User: My target is a low molecular weight protein arginine phosphatase from unclassified Bacillota.

Target sequence: MKKIIFVCTGNTCRSPMAEKLGEKIAGEKGYEAFFLSRGISVFMAEPAHQNAIKALELYDLNLKEHIAKSFDIIDAQGKVVILTMTLKHKTHLLQQFPSLKGSVFGIKEYVGEYGDIVDPYGMQLDEYYACAEQLCSIIHKIIDKLKEDSK

Starting minibinder: MLERLRRLFDELSGLHREAWIAYENVSDDDSEEDRFYNQLADELAALMEIVRREIERAEAALQ

Predicted structure:
């Protein structure tokens, strides 16, 4: 069973939302995988940002139990796809762990699109809603690609 | 001492987050600005690790 890991900086906003949306959408599409999320720089166990929690309530998803966790090379054992919120996250992760070349992609890059998922941190709740909607849209495409590649 | 270390860690954490936001917003890869914010984020993370280790030592001393 494949492991899908979403990565952002702090693992409190973008990547926890992506993890839960990934689980939901994969379940709806009948795709079996393990979904995780991690941060590039996480030094303390922190909950998801309150606005990320609120944004996912619109999807009937619960982030209240999420605790931020730093990416470690041990997370990449086995069959893994690592999807970073931005191309700069991809570059930084590959500088730190060169052995992950071929397993790390920008989340939009993975589906043949340009751009990044902009960090909503420090912005209003509406920006978190927009981020969740953007993630939902791109994750549908990701799951479709993963299903097609597994044939 | 422990309370002061935790406060310093929180301040560094805020600065580190701002450096990453700035880095993410630089549109011109490999520019001076891009390299500066990338390096700034890494240096702040290194300082946070130094303080985190000292917090760990101080917490262990209380056991």
């Amino acid at each position: 069973m494949k492991k899908i890991i979403f990565v952002c900086t702090g693992n409190t906003c973008r990547s926890p939302m992506a993890e839960k949306l990934g689980e939901k959408i994969a379940g709806e599409k009948g795709y079996e995988a393990f979904f995780l999320s991690r941060g590039i720089s996480v030094f303390m166990a922190e909950p998801a940002h309150q606005n990320a929690i609120k944004a996912l309530e619109l999807y009937d998803l619960n982030l209240k139990e999420h605790i931020a966790k730093s990416f470690d090379i041990i997370d990449a054992q086995g069959k893994v796809v690592i999807l970073t919120m931005t191309l700069k996250h991809k570059t930084h992760l590959l500088q730190q762990f060169p052995s992950l070349k071929g397993s790390v992609f920008g989340i939009k890059e993975y589906v043949g699109e340009y751009g990044d998922i902009v960090d909503p941190y420090g912005m209003q709740l509406d920006e978190y809603y927009a981020c969740a909607e953007q993630l939902c849209s791109i994750i549908h495409k990701i799951i479709d690609k993963l299903k097609e590649d597994s044939k | 001492m422990l309370e002061r270390l935790r406060r310093l860690f929180d301040e560094l954490s805020g600065l580190h987050r701002e450096a990453w936001i700035a880095y993410e917003n630089v549109s011109d890869d490999d520019s001076e600005e891009d390299r500066f914010y990338n390096q700034l984020a890494d240096e702040l993370a290194a300082l946070m690790e130094i303080v985190r280790r000292e917090i760990e030592r101080a917490e262990a001393a209380l056991q």

How does the binder sit?

Expert: All structures and binding effects here are computational predictions, not laboratory measurements. On the binder's first helix, W20 rests against target T9, H89 and H92, with E24 anchored nearby and R17 against target Y121. Binder F9 and the second helix's A45, M48 and R52 surround target F43, while binder Y23, V26 and D34 hold target K88.

User: Take G14H with E49N. G14, in the first helix, has no steady contact; E49, in the second, grazes target F43. What happens to affinity?

Expert: Predicted affinity increases, and this becomes the working design. H14 hydrogen-bonds to target Y121, while N49 and binder H16 pack against target F43. Either edit could be responsible.

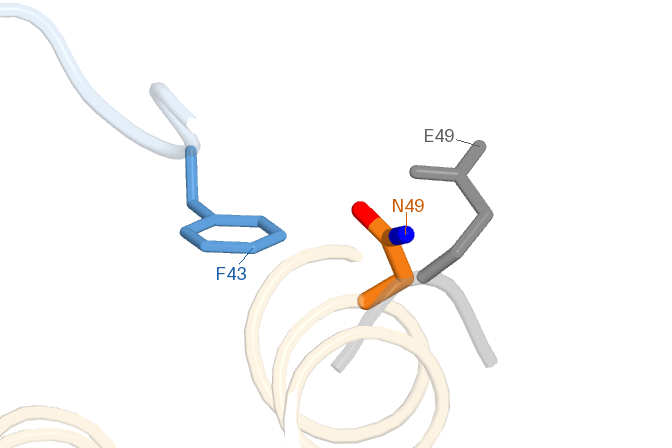
E49N beside target F43, with the old side chain gray, the new one orange and target residues blue. Here and below, any dashes link polar atoms that lie close in one sampled model; the text goes by what most predictions agree on, which may be fewer bonds.

User: Next is F9E, R17Q, E24R and V26I. F9 touches target F43 and M44, R17 pairs with target D119, E24 with target R14, and loop residue V26 bonds through backbone to target K88. Better, worse or equivalent?

Expert: A far worse binder by prediction, with no reliable pose. Losing two salt bridges and an aromatic contact may all contribute.

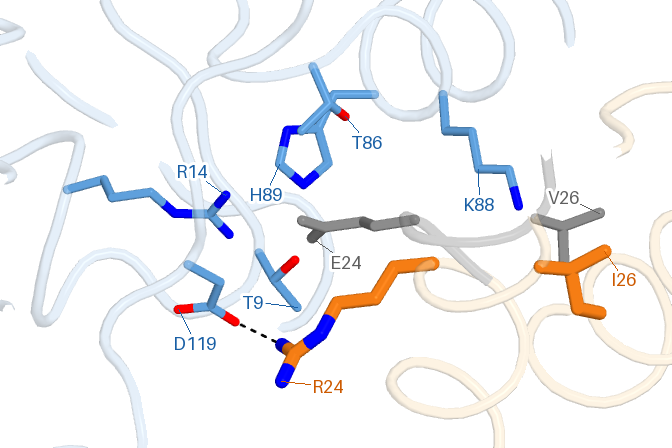
E24R and V26I with target T9, R14, T86, K88, H89 and D119.

User: Does R17Y, W20R, E24M and N49Q favour binding? The first three replace the first helix's contacts around target Y121, H89 and R14; N49 lies against target F43.

Expert: The set is predicted to disfavour binding strongly, and its placement is uncertain. Stripping neighbouring anchors probably explains it, though no single edit can be blamed.

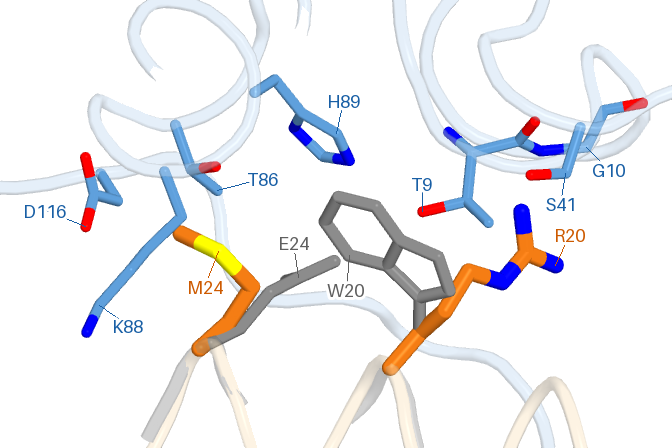
E24M and W20R, laid onto the earlier pose, near target T9, T86, K88 and H89.

User: Would F9V, H16T, W20N and Y23W loosen the grip? F9 and H16 touch target F43, W20 touches target T9, I40, H89 and H92, and Y23 touches target K88.

Expert: Yes, the modelled grip loosens greatly, leaving no dependable pose. Three rings give way to smaller side chains, presumably sacrificing packing.

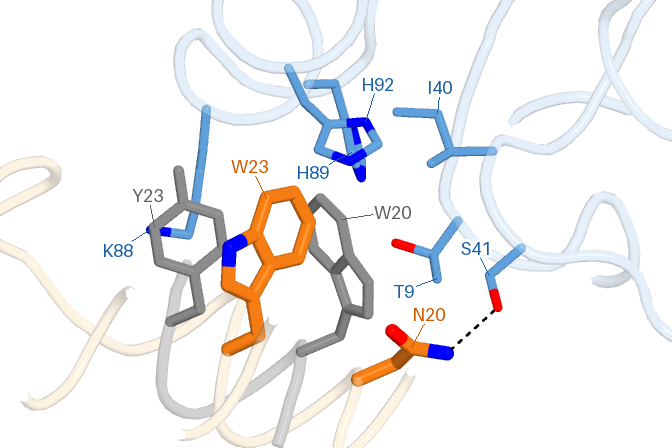
W20N and Y23W with target T9, I40, K88, H89 and H92.

User: Rank E24R alone against the working design. E24 hydrogen-bonds to target T9 and H89, packs against T86 and pairs with R14, though target D119 is close.

Expert: The working design is predicted to bind far more strongly; the candidate has no trustworthy pose. Arginine likely forfeits the carboxylate's bonds and repels target R14.

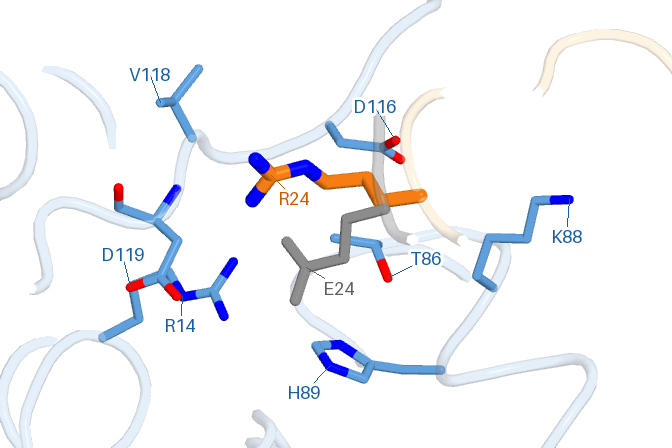
E24R with target R14, T86, H89 and D119.

User: Do H16R, I21M and A45M make a weaker binder? H16 and A45 flank target F43, and I21, in the first helix, touches target Y121.

Expert: Yes, much weaker in the prediction, with no clear placement. Longer side chains may crowd target F43, but the edits aren't separated.

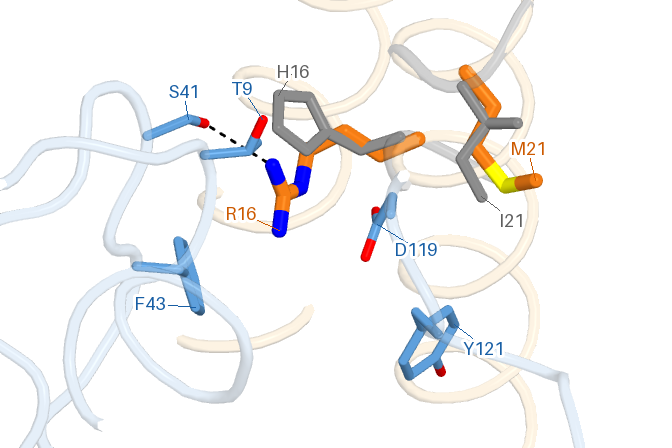
H16R and I21M with target S41, F43, D119 and Y121.

User: How do R17E, I21V, D34E and I55V affect affinity? R17 and I21 touch target Y121, D34 pairs with target K88, and I55, in the second helix, has no steady partner.

Expert: Computed affinity falls sharply, and the pose is unreliable. One suspect is E17, which would bring negative charge near target D119.

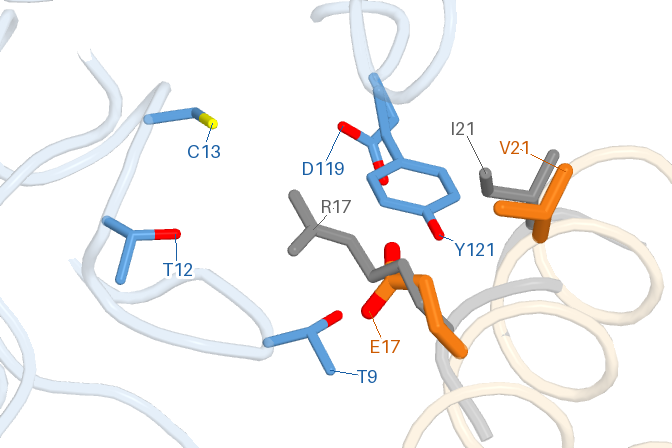
R17E and I21V with target T9, T12, C13, D119 and Y121.

User: And R17Y alone? R17 packs against target Y121 and pairs with D119, despite nearby target R14. Better, worse or equivalent?

Expert: Far worse, as predicted binding goes, with no credible pose. This spot seems to suit a flexible, positive side chain better than a rigid ring.

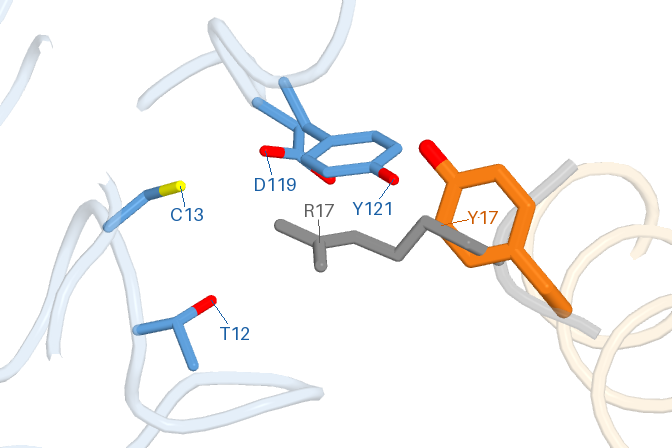
R17Y with target T12, C13, D119 and Y121.

User: Does R17F with R52V favour binding? R17 has those same contacts, and R52 lies against target F43.

Expert: The pair disfavours binding in the model, and the pose is again uncertain. That fits a ring being unsuitable at 17, although shortening R52 may also matter.

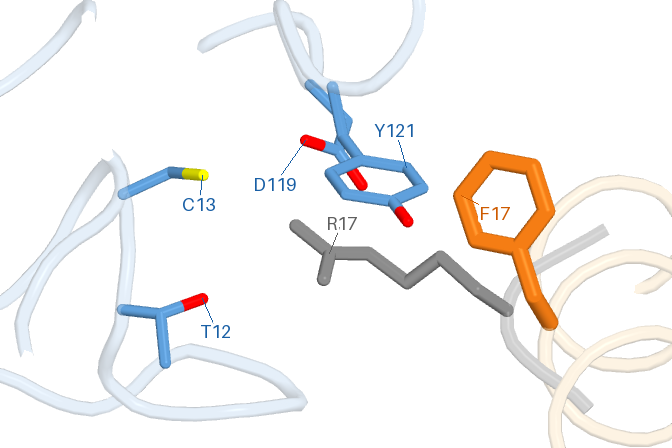
R17F with target T12, C13, D119 and Y121.

User: Would H14A with D29N lose grip? H14 hydrogen-bonds to target Y121, and D29, in the loop, pairs with target K88.

Expert: No, the predicted grip stays about the same, so the working design stands. A14 has no steady contact, N29 only brushes target K88, and binder R17 loses its bridge to target D119. These links appear dispensable here.

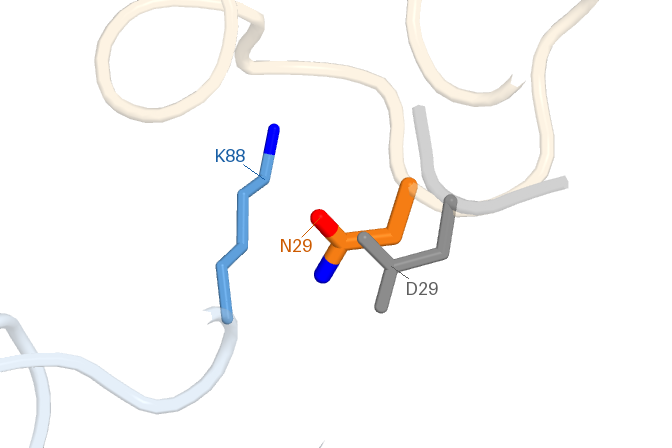
D29N beside target K88.

User: Rank N49A, which replaces a side chain resting on target F43, against the working design.

Expert: They look equivalent in predicted strength, so N49 stays. A49 makes no steady contact, and binder F9 loses target M44. Binder R17 trades target D119 and Y121 for S41 and E46, while binder H16 meets target S41, perhaps compensating.

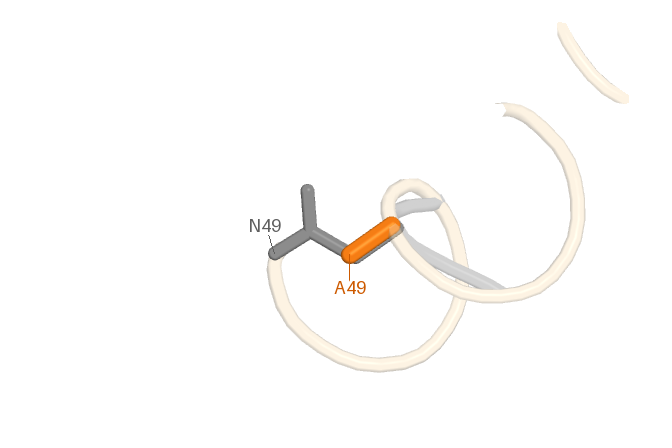
N49A, with the old binder laid onto the new pose and no target residue close enough to draw.

User: Does N38D weaken binding? N38, in the second helix, skims target H92 and Q95.

Expert: It is predicted to be about equivalent and isn't kept. D38 still only skims target H92, so its charge seems to find little use. Binder H16 loses contact with target F43.

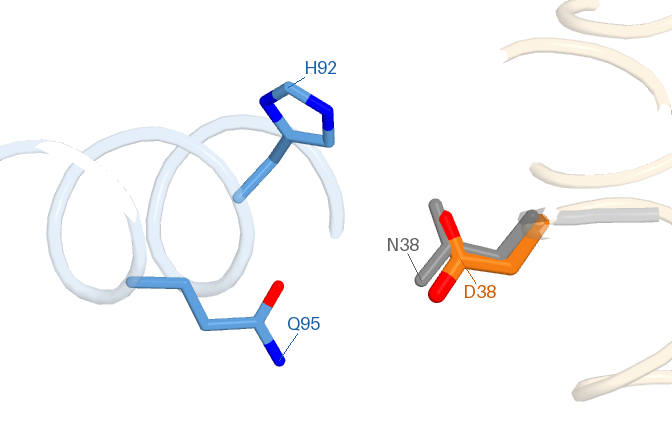
N38D with target H92 and Q95.

User: What does Y23H do to affinity? Y23, late in the first helix, leans on target K88.

Expert: Predicted affinity increases, giving a new working design. H23 keeps that packing, adds a backbone hydrogen bond to target K88, and bonds to target H92 as binder D42 lets go of it. The smaller, polar ring probably fits better between the two.

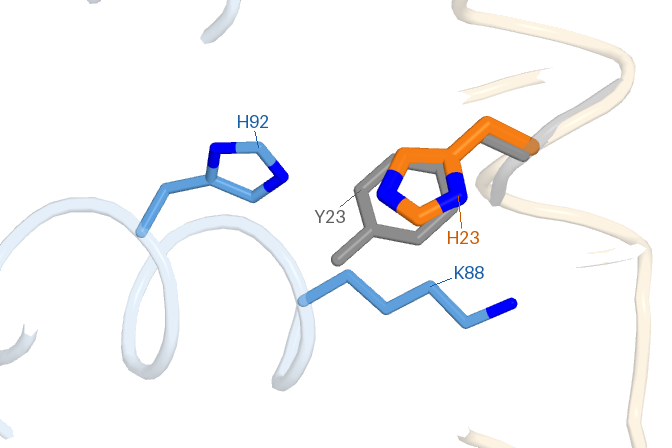
Y23H with target K88 and H92.

User: Consider D10A, E18M and D34N. D10 and E18, in the first helix, lack steady contacts; D34 pairs with target K88. Better, worse or equivalent?

Expert: A better binder by prediction, and all three carry forward. N34 hydrogen-bonds to target K88, while A10 and M18 have no steady partners. Shedding negative charge might help, but the contacts don't explain the gain.

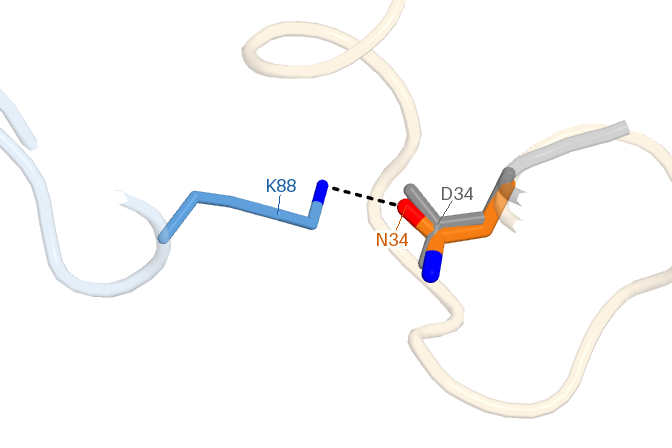
D34N beside target K88.

User: Does F9R favour binding? F9 packs against target F43 and M44.

Expert: It is predicted to disfavour binding. R9 keeps only target M44, which binder R52 and I55 lose. Binder H23 loses its bond to target H92, though binder R17 gains target T9. Phenylalanine likely suits this hydrophobic patch better than a charged chain.

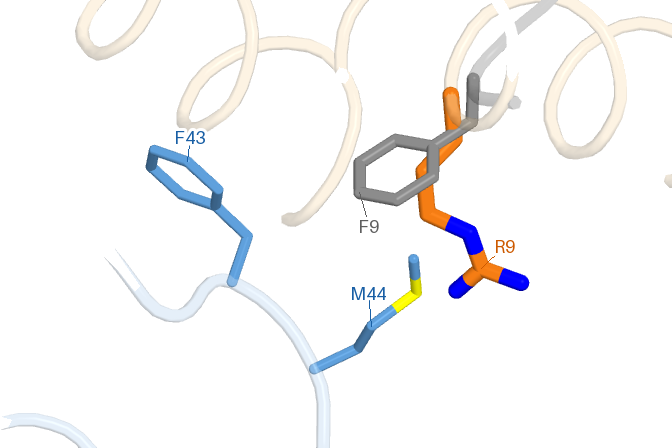
F9R with target F43 and M44.

User: Would L15R, S27D, D30E and N38D loosen the grip? L15 in the first helix and the loop's S27 and D30 lack steady contacts; N38 grazes target H92.

Expert: No, the modelled grip tightens, and this becomes the working design. D38 hydrogen-bonds to target H92 and binder R17 packs against target T9; the other edited residues still lack steady contacts. N38D alone was neutral earlier, so any benefit from it may depend on the other changes.

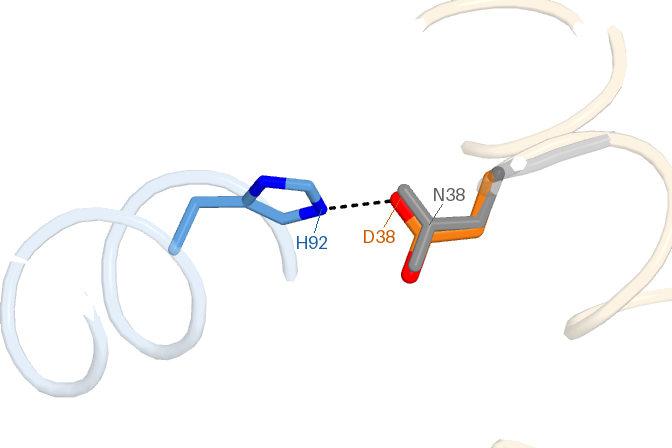
N38D beside target H92.

User: Rank R17W, I21V, D29H and A45I against the working design. R17 touches target T9, and with I21 meets target D119 and Y121; D29 pairs with target K88, and A45 touches target F43.

Expert: The working design is predicted to be far stronger, and the candidate's pose is unresolved. Another ring at 17 is a plausible cause, as is extra bulk at 45.

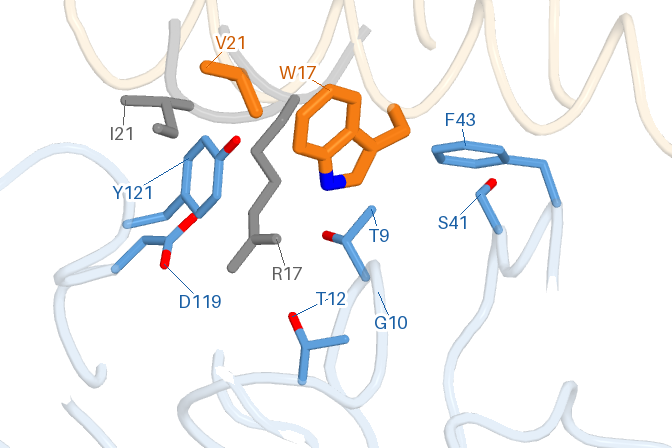
R17W and I21V with target T9, T12, F43, D119 and Y121.

User: Which design is best overall, and what does this target want?

Expert: The best carries D10A, G14H, L15R, E18M, Y23H, S27D, D30E, D34N, N38D and E49N. It has a confidently modelled interface and is predicted to bind far better than the start.

Final sequence: MLERLRRLFAELSHRHRMAWIAHENVDDDESEENRFYDQLADELAALMNIVRREIERAEAALQ

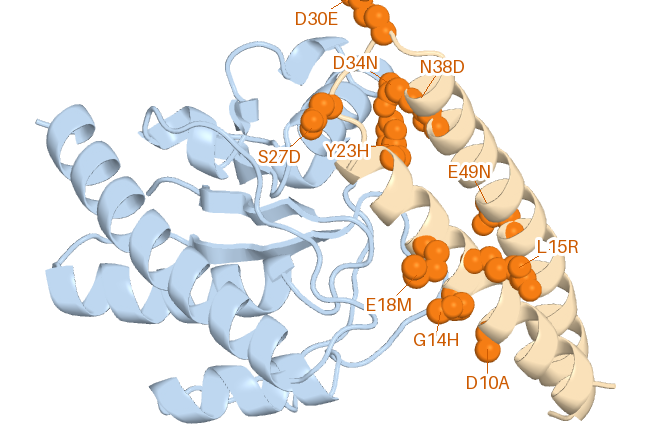
The final complex, target pale blue and binder pale orange, with side chains that differ from the start as orange spheres.

The predictions favour glutamate at binder position 24, facing target R14, T9 and H89, and arginine at 17, beside target D119 and Y121. Binder H14, M18 and I21 also pack against target Y121. W20 spans target T9, H89 and H92, though it was never changed alone.

Target F43 and M44 appear to want an aromatic at binder position 9, with H16, A45, M48 and R52 completing the packing and 49 more tolerant. Around target K88 and H92, the models favour histidine at 23, supported by hydrogen-bonding or acidic side chains at 29, 34 and 38.

They argue against arginine at 9 or 24, against rings at 17 and, less certainly, against replacing W20 or enlarging A45.